# A nanobody against the strands and loops of an Aspergillus lipocalin-like protein

A site that places charged and polar side chains beside exposed hydrophobic ones sets a binder two tasks. It must cover the nonpolar surface closely, and it must avoid stripping water from polar groups without offering them new partners. This was the problem posed by a lipocalin-like domain-containing protein from Aspergillus, whose sequence here may represent a single domain. The binder was a nanobody of 123 residues.

Target sequence: MPSATGALSANFNNFTGKWNVEGYEAELHGNFSQSVENWQSDATLEYDNVQDLVGTFSVQSGPSYVGVLDISLTLTNQAGKQIKITGPLSSPISQRTPIAGQGSWSIRM

Starting nanobody: QVQLVETGGGLVQAGGSLRLSCAASGSTFKDIYDGWFRQAPGKEREFVATIKSSDGETYYADSVKGRFTISRDNGKNMVYLQMHSLKPEDTAIYYCAALRRHRSPSLNYNTYWGQGTQVTVSS

In silico complex, binder last:
């Protein structure tokens, strides 16, 4: 499964991420269903095809969490494709929080 | 799959010192972080210190900076918390924690916890 290393961070319930994916700058922006302590991660994006990194997505409740030491987000796009984001936190947060949310991709050359 | 066992807790007077040890066993693919957390009665578990396995970078809670030192002996799979200038407010159960990354097909991170060791600081 292809992967790209980049960054993901969150302030309150807003999250943003950036990766260089096969020469494209892939960004995402979105909101979690609840606020968490602020955090940052050198996060890895796992994907099947770069074309899956488009449009809107949901953060799948159940497998997705933030904390205490890492994050794991499972995104489901409009076509039902899963994209996974995992990484260590740059600094710990107090609690592991199961999470859900939504957002969208923005891709540039 | 990973077992963590803390030792070194006990009763100590304010101003004293104590060294906690955490022995890790079991199989993992890659060590990411090791750390210490603590929980005082009636309070939430709080972060104390972490050490990154790749480069030894450390991070501390503000309440323990300058007094506590985390270190790791990679050859023995041991993590230590050296505590100096102990205060009654440091009284808590101290937990060792380990972030590990396991085998593919996708990246999996898991945090493992020890059983905890009691530290009691008397005035």
């Amino acid at each position: 499964m292809p992967s790209a290393t980049g960054a993901l961070s969150a302030n309150f319930n807003n999250f943003t991420g950036k990766w260089n994916v096969e020469g494209y700058e892939a960004e995402l922006h979105g909101n979690f269903s609840q606020s968490v302590e602020n955090w940052q991660s050198d996060a890895t994006l796992e994907y099947d095809n770069v074309q899956d990194l488009v449009g809107t997505f949901s953060v799948q409740s159940g497998p997705s969490y933030v904390g205490v030491l890492d994050i794991s987000l499972t995104l489901t796009n409009q076509a039902g494709k899963q994209i996974k984001i995992t990484g260590p936190l740059s600094s710990p947060i107090s609690q592991r929080t199961p999470i859900a949310g939504q957002g969208s991709w923005s891709i540039r050359m | 799959q990973v077992q963590l066992v803390e030792t070194g807790g006990g009763l100590v007077q304010a101003g004293g010192s104590l060294r906690l040890s955490c022995a890790a066993s079991g199989s993992t693919f890659k060590d990411i972080y090791d750390g210490w957390f603590r929980q005082a009665p009636g309070k939430e578990r709080e972060f104390v210190a972490t050490i990154k396995s790749s480069d030894g970078e450390t991070y501390y809670a503000d309440s323990v900076k300058g007094r506590f030192t985390i270190s790791r002996d990679n050859g023995k799979n041991m993590v230590y918390l050296q505590m100096h200038s102990l205060k009654p407010e440091d009284t808590a159960i101290y937990y060792c924690a380990a972030l590990r990354r396991h085998r593919s097909p996708s990246l999996n991170y898991n945090t493992y916890w020890g059983q905890g060791t009691q530290v009691t600081v008397s005035s």

All structures were predictions, and every effect on binding was assessed by computation on those models rather than by experiment. Residues are numbered sequentially along each chain, without an antibody numbering scheme.

In the starting model, the nanobody's CDR3 lay across target strands bearing Thr44, Glu46, Asp70, Lys84 and Thr86 through Pro88. CDR1, CDR2 and two framework phenylalanines met Pro88 and the target loops around Val68 and Leu89 through Pro92. Each variant was made from, and compared with, the working design, meaning the best one up to that point.

## CDR3 and the polar strands

The first variant combined S106P, L107A and N108D. The binder's Ser106 and Asn108 had both hydrogen-bonded to target Lys84, while Leu107 rested against target Thr44 and bonded through its backbone to Glu46. The combination was computed to be unfavorable. It yielded no reliable pose, so the loss could not be traced to any one mutation.

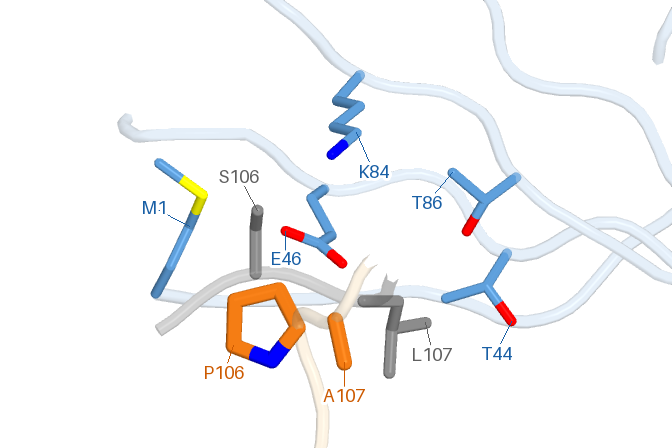
L107A and S106P, overlaid on the earlier pose near target Thr44, Glu46, Lys84 and Thr86, with old side chains gray, new ones orange and target residues blue. The close-ups each come from a single predicted structure, whose polar contacts are dashed; some don't hold up in repeat predictions, and the text doesn't count them.

P105H replaced a CDR3 proline that had no consistent contact with the target. This too was computed to be unfavorable, and the binder could not be placed with confidence. An effect on loop shape was possible, but the contacts offered no explanation.

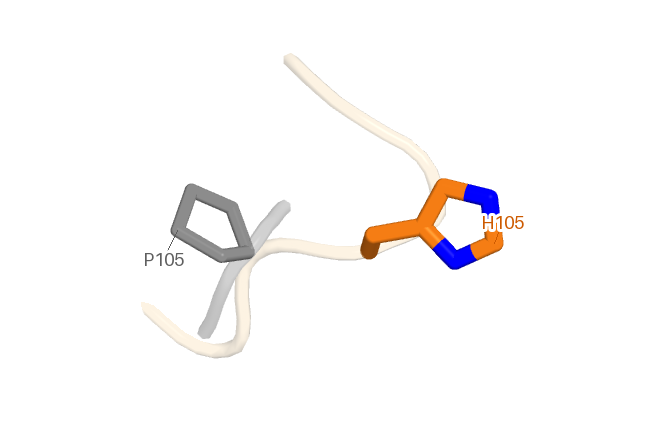
P105H overlaid on the earlier pose, with no target residue near enough to be drawn.

Y33R, L99S and S106N came next. The binder's Tyr33 had hydrogen-bonded to the backbone of target Leu89, Leu99 had covered target Leu69, Asp70 and Pro88, and Ser106 had bonded to Lys84. The computed effect was strongly unfavorable, with no dependable pose. Putting charged and small polar groups against a largely hydrophobic patch was a plausible cause.

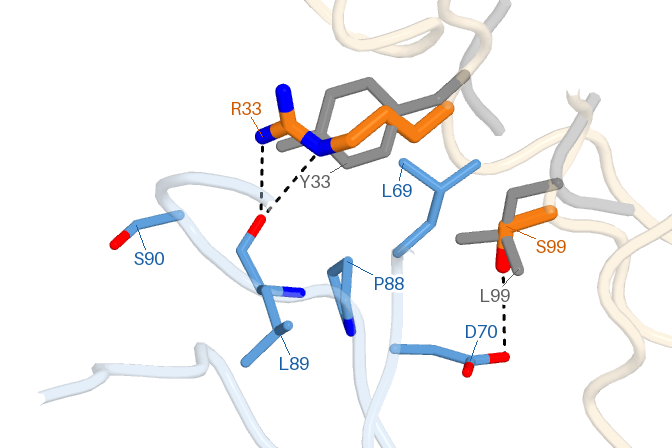
Y33R and L99S beside target Leu69, Asp70, Pro88, Leu89 and Ser90.

L107N altered only the leucine that met target Thr44 and Glu46. It was computed to be unfavorable. Asn107 kept both contacts and added a backbone hydrogen bond to target Thr86, and binder Tyr33 gained one to the backbone of Ser90. The contacts therefore did not explain the loss, a reminder that additional hydrogen bonds need not improve a design.

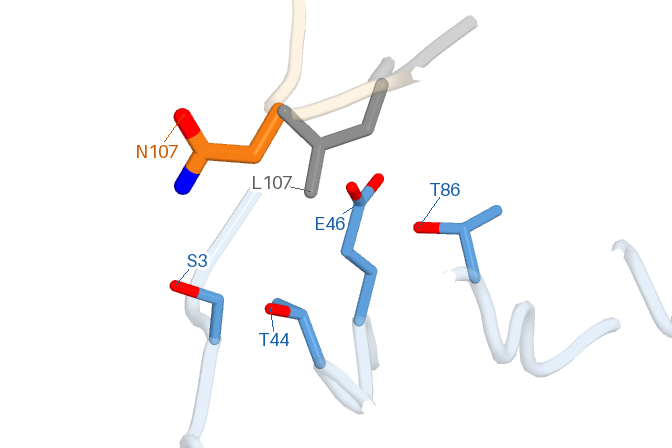
L107N among target Ser3, Thr44, Glu46 and Thr86.

T50D, L107S and Y109L were made together. The binder's Thr50 had touched target Pro92, Leu107 had met Thr44 and Glu46, and Tyr109 had spread over Asp70, Thr86, Gly87 and Pro88. The set was computed to be highly unfavorable and left the pose uncertain. A carboxylate beside the nonpolar ring of Pro92 may have been costly, though that change was not isolated.

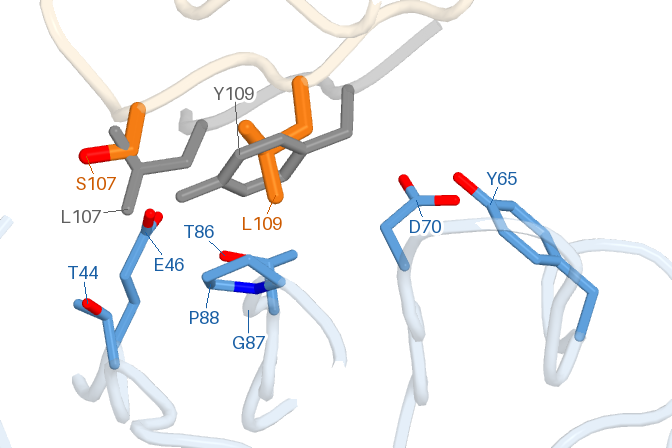
Y109L and L107S near target Thr44, Glu46, Asp70, Thr86, Gly87 and Pro88.

S106P, made alone, removed the serine that bonded to target Lys84. It was computed to be strongly favorable and became the working design. Pro106 only grazed target Glu46 and Lys84, so direct contact hardly accounted for the gain. Proline restricts backbone rotation, and it may have held CDR3 in a shape suited to the strands. In the first variant, the accompanying mutations had apparently masked this benefit.

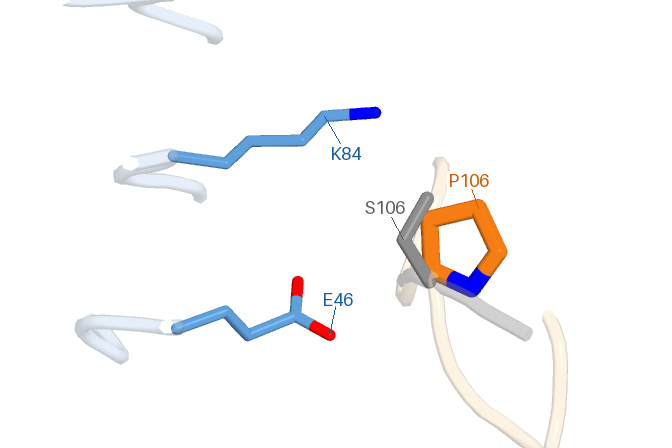
S106P next to target Glu46 and Lys84.

## CDR1 and the Pro88–Leu89 segment

Y33L, L99V and P106V together replaced the binder's hydrogen-bond partner for target Leu89, its leucine over Leu69, Asp70 and Pro88, and its newly adopted proline. The result was computed to be markedly unfavorable, and no trustworthy pose emerged. A lost hydroxyl, a shorter reach at position 99 and a looser loop could each have contributed.

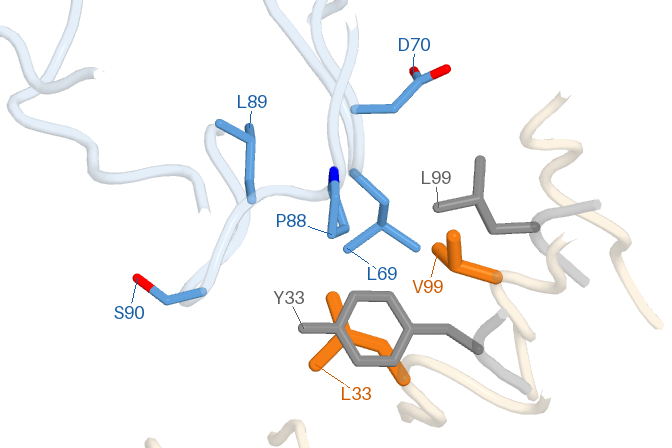
Y33L and L99V facing target Leu69, Asp70, Pro88, Leu89 and Ser90.

Y33F removed just the hydroxyl from the tyrosine that bonded to the target's Leu89 backbone. The computed effect was unfavorable. Phe33 lay against target Pro88 and Leu89 but could form no side-chain hydrogen bond, which suggested that nonpolar contact was an incomplete substitute.

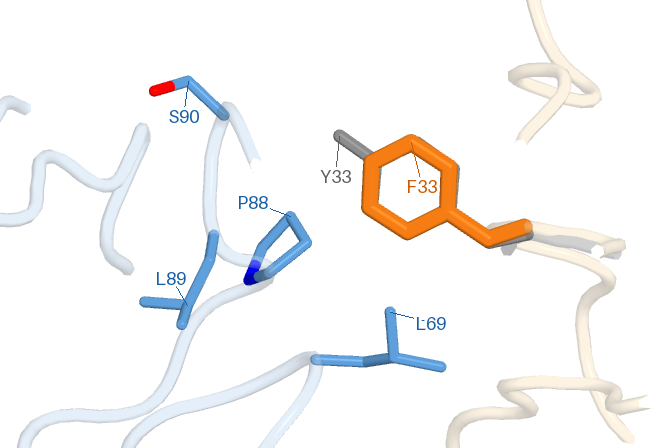
Y33F beside target Leu69, Pro88, Leu89 and Ser90.

## CDR3 between Glu46 and Pro88

P105N changed a proline that now brushed target Met1 and Glu46. It was computed to be strongly unfavorable. Asn105 remained marginally in touch with Glu46, but binder Leu107 lost its backbone bond to that residue, Asn108 its bond to Lys84, and Tyr109 its contact with Asp70. Elsewhere, binder Tyr33 and Thr50 gained contact with target Pro92, and Lys52 bonded to the Ser90 backbone. In this version of CDR3, Pro105 probably helped to position the following residues.

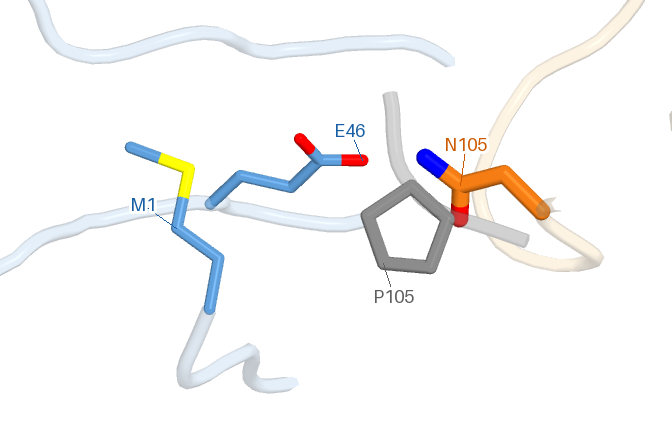
P105N near target Met1 and Glu46.

Y109Q exchanged the ring that covered target Asp70 and Thr86 through Pro88 for a flexible amide. This was computed to be unfavorable. Gln109 kept contact with Gly87 and Pro88 and hydrogen-bonded to the Gly87 backbone, but the pose shifted. Binder Lys52 reached target Ser90, while Leu107 lost its hold on Glu46 and Thr86. The new bonds seemingly did not repay those losses.

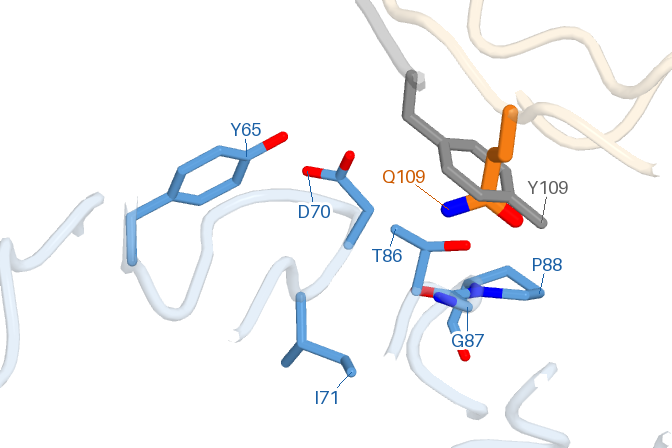
Y109Q with target Tyr65, Asp70, Thr86, Gly87 and Pro88.

L107N was then tried alongside Pro106, where the leucine leaned on target Glu46 and made backbone bonds to Glu46 and Thr86. Again the computed outcome was unfavorable. Asn107 only skimmed target Thr5, Thr44 and Thr86, although binder Thr50 moved against Pro92. The lost bonds may have mattered here, but they could not explain why asparagine had also fared poorly earlier.

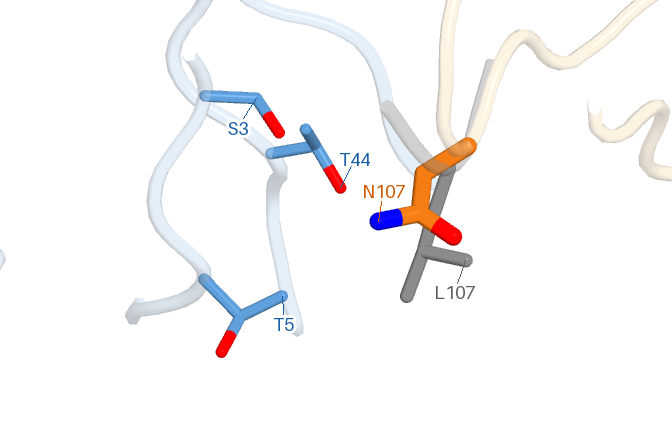
L107N near target Ser3, Thr5 and Thr44, with the old binder overlaid on the new pose.

P106L, N108E and Y109L changed the proline near target Glu46 and Lys84, the asparagine bonded to Lys84, and the tyrosine spanning Asp70 to Pro88. Together they were computed to be unfavorable. Leu106 scarcely met Glu46, Glu108 formed no lasting salt bridge with Lys84, and Leu109 covered only Gly87 and Pro88. Binder Lys52 gained its Ser90 bond, but Leu107 let go of Glu46 and Thr86, perhaps because the loop had lost a proline restraint.

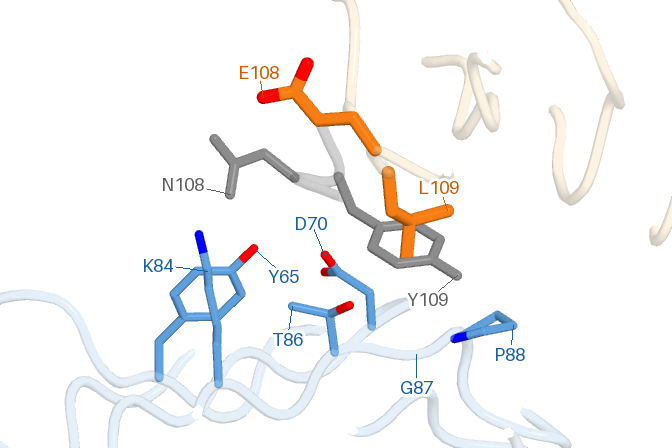
Y109L and N108E near target Asp70, Lys84, Thr86, Gly87 and Pro88.

## CDR1, CDR2 and the Ser90–Pro92 loop

Y33I, Y59V and P105T replaced the binder tyrosine bonded to target Leu89, a second tyrosine lying over Ser91 and Pro92, and the proline near Met1 and Glu46. The net effect was computed to be about neutral. Ile33 and Val59 made only glancing contacts, Thr105 made no steady ones, and Leu107 lost its bond to target Glu46. Binder Thr50 settled against Pro92, but the contacts did not explain why so many losses were tolerated.

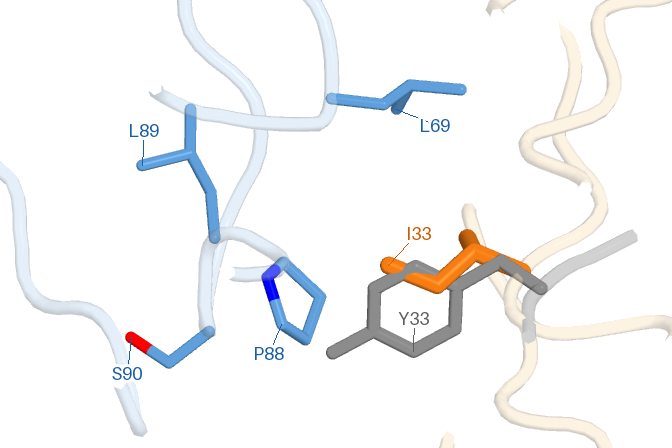
Y33I beside target Leu69, Pro88, Leu89 and Ser90.

Y33I was next joined by T50D and P105I. Besides the bond to target Leu89, this involved the light contacts of Thr50 with Leu69 and Pro92 and of Pro105 with Met1 and Glu46. The variant was computed to be very unfavorable. Ile33 and Asp50 hardly engaged the target, and Ile105 had no stable partner. Binder Lys52 reached Ser90, but CDR3 lost its hydrogen bonds to Glu46, Thr86 and Lys84. Since Ile33 had been tolerated in the preceding variant, suspicion fell on Asp50 or Ile105.

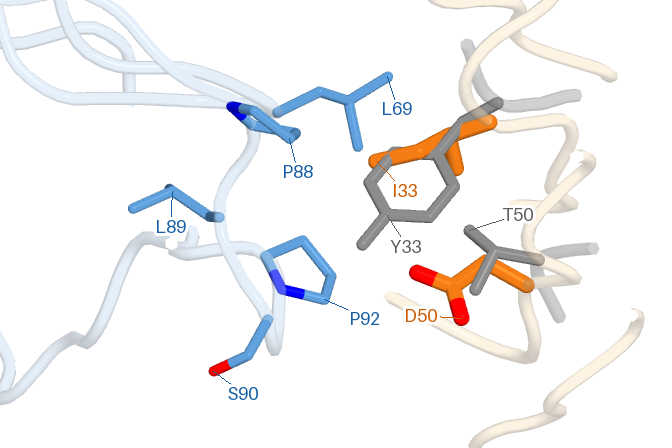
Y33I and T50D near target Leu69, Pro88, Leu89, Ser90 and Pro92.

## CDR3 and CDR1 across the site

D31T, L107G and Y109L were introduced together. The binder's Asp31 had no regular contact, Leu107 engaged target Glu46 and Thr86, and Tyr109 covered Asp70 and Thr86 through Pro88. The combination was computed to be favorable and became the working design.

Thr31 still had no steady partner, Gly107 only brushed target Thr44 and Thr86, Leu109 sat on Gly87 and Pro88, and Asn108 lost its Lys84 bond. Meanwhile, binder Tyr33 gained contact with target Pro92 and a bond to the Ser90 backbone, and Phe47 traded Pro92 for Val68. A less bulky CDR3 may have let the binder settle toward the target's loops. No single mutation could be credited, and Leu109 had also appeared in two unfavorable combinations.

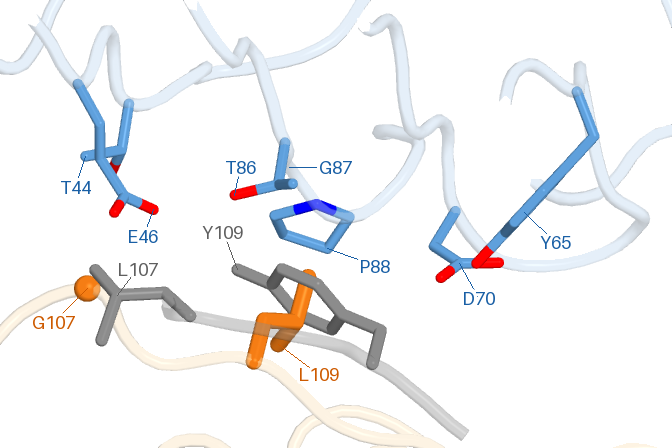
Y109L and L107G near target Thr44, Glu46, Asp70, Thr86, Gly87 and Pro88.

P105N was revisited in this background, where Pro105 had no persistent target contact. It was computed to be favorable and was carried forward. Asn105 made no steady contact either, so the interface did not explain the gain. One possible reason for the reversal was that Pro105 had supported CDR3 bonds to the strands, and these were now gone.

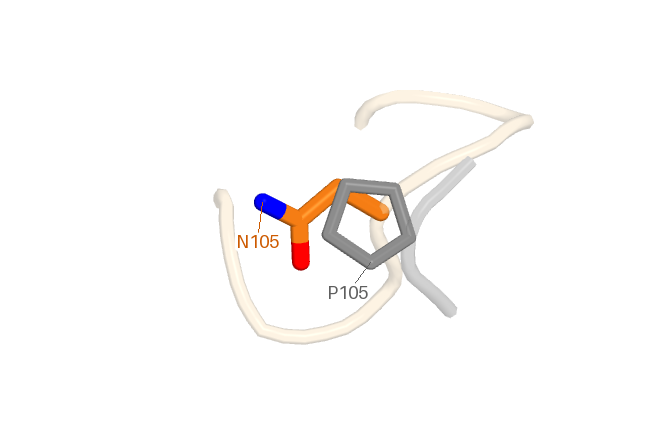
P105N, with no target residue close enough to be shown.

Y33F was also repeated, with the tyrosine now lying against target Leu69 and Pro92 and bonding to the backbones of Leu89 and Ser90. The mutation was computed to be unfavorable. Phe33 preserved both nonpolar contacts and lost both hydrogen bonds, again pointing to the value of the hydroxyl.

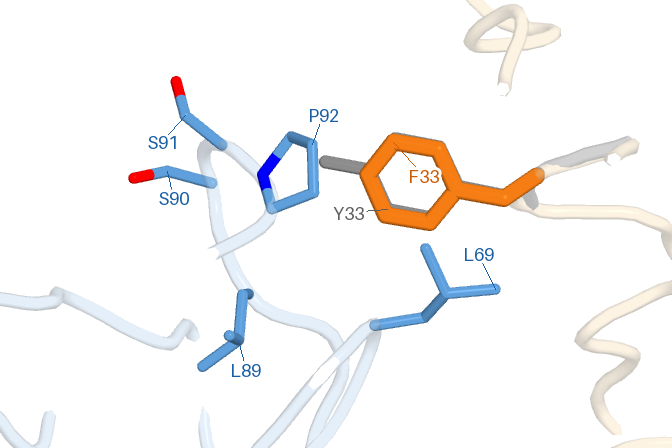
Y33F among target Leu69, Leu89, Ser90, Ser91 and Pro92.

## The complete interface

The best design carried D31T, P105N, S106P, L107G and Y109L. It was computed to be far more favorable than the starting nanobody, and its interface was predicted with confidence.

Final nanobody: QVQLVETGGGLVQAGGSLRLSCAASGSTFKTIYDGWFRQAPGKEREFVATIKSSDGETYYADSVKGRFTISRDNGKNMVYLQMHSLKPEDTAIYYCAALRRHRSNPGNLNTYWGQGTQVTVSS

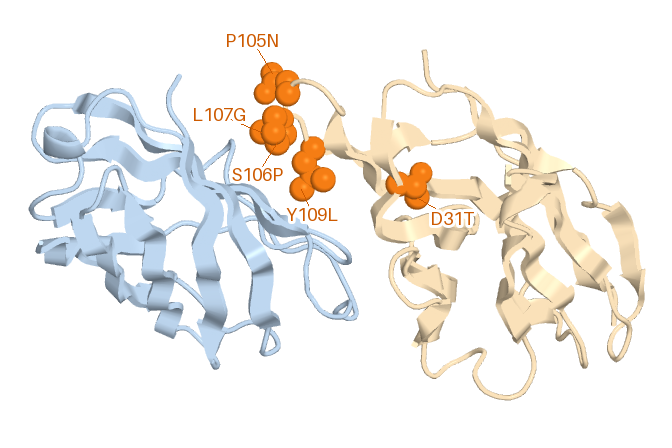
The whole final complex, with the target pale blue, the binder pale orange and side chains that differ from the start as orange spheres.

The predictions favored broad nonpolar coverage of target Val68, Leu69, Pro88 and Pro92. In the binder, Ile32, Leu99 and Leu109 surrounded Pro88, Phe37 and Phe47 met Val68, and Thr50 and Tyr59 lay against Pro92. Most of these were never varied alone, so their roles rested mainly on the modelled contacts. Polar recognition was directed at the target's backbone, through Tyr33 to Leu89 and Ser90 and through Lys52 to Ser90. Tyrosine was preferred to phenylalanine at position 33 in both backgrounds tested.

Within CDR3, the predictions favored proline at 106, and glycine at 107 with leucine at 109 as part of a combination. Asparagine at 105 helped only once that combination was present. Hydrogen bonds to target Glu46 and Lys84 were dispensable. The models argued against asparagine at 107, glutamine at 109 and histidine at 105 in the backgrounds tried. On the weaker evidence of combined mutations, they also discouraged a charge at 33 or 50 and a smaller side chain at 99.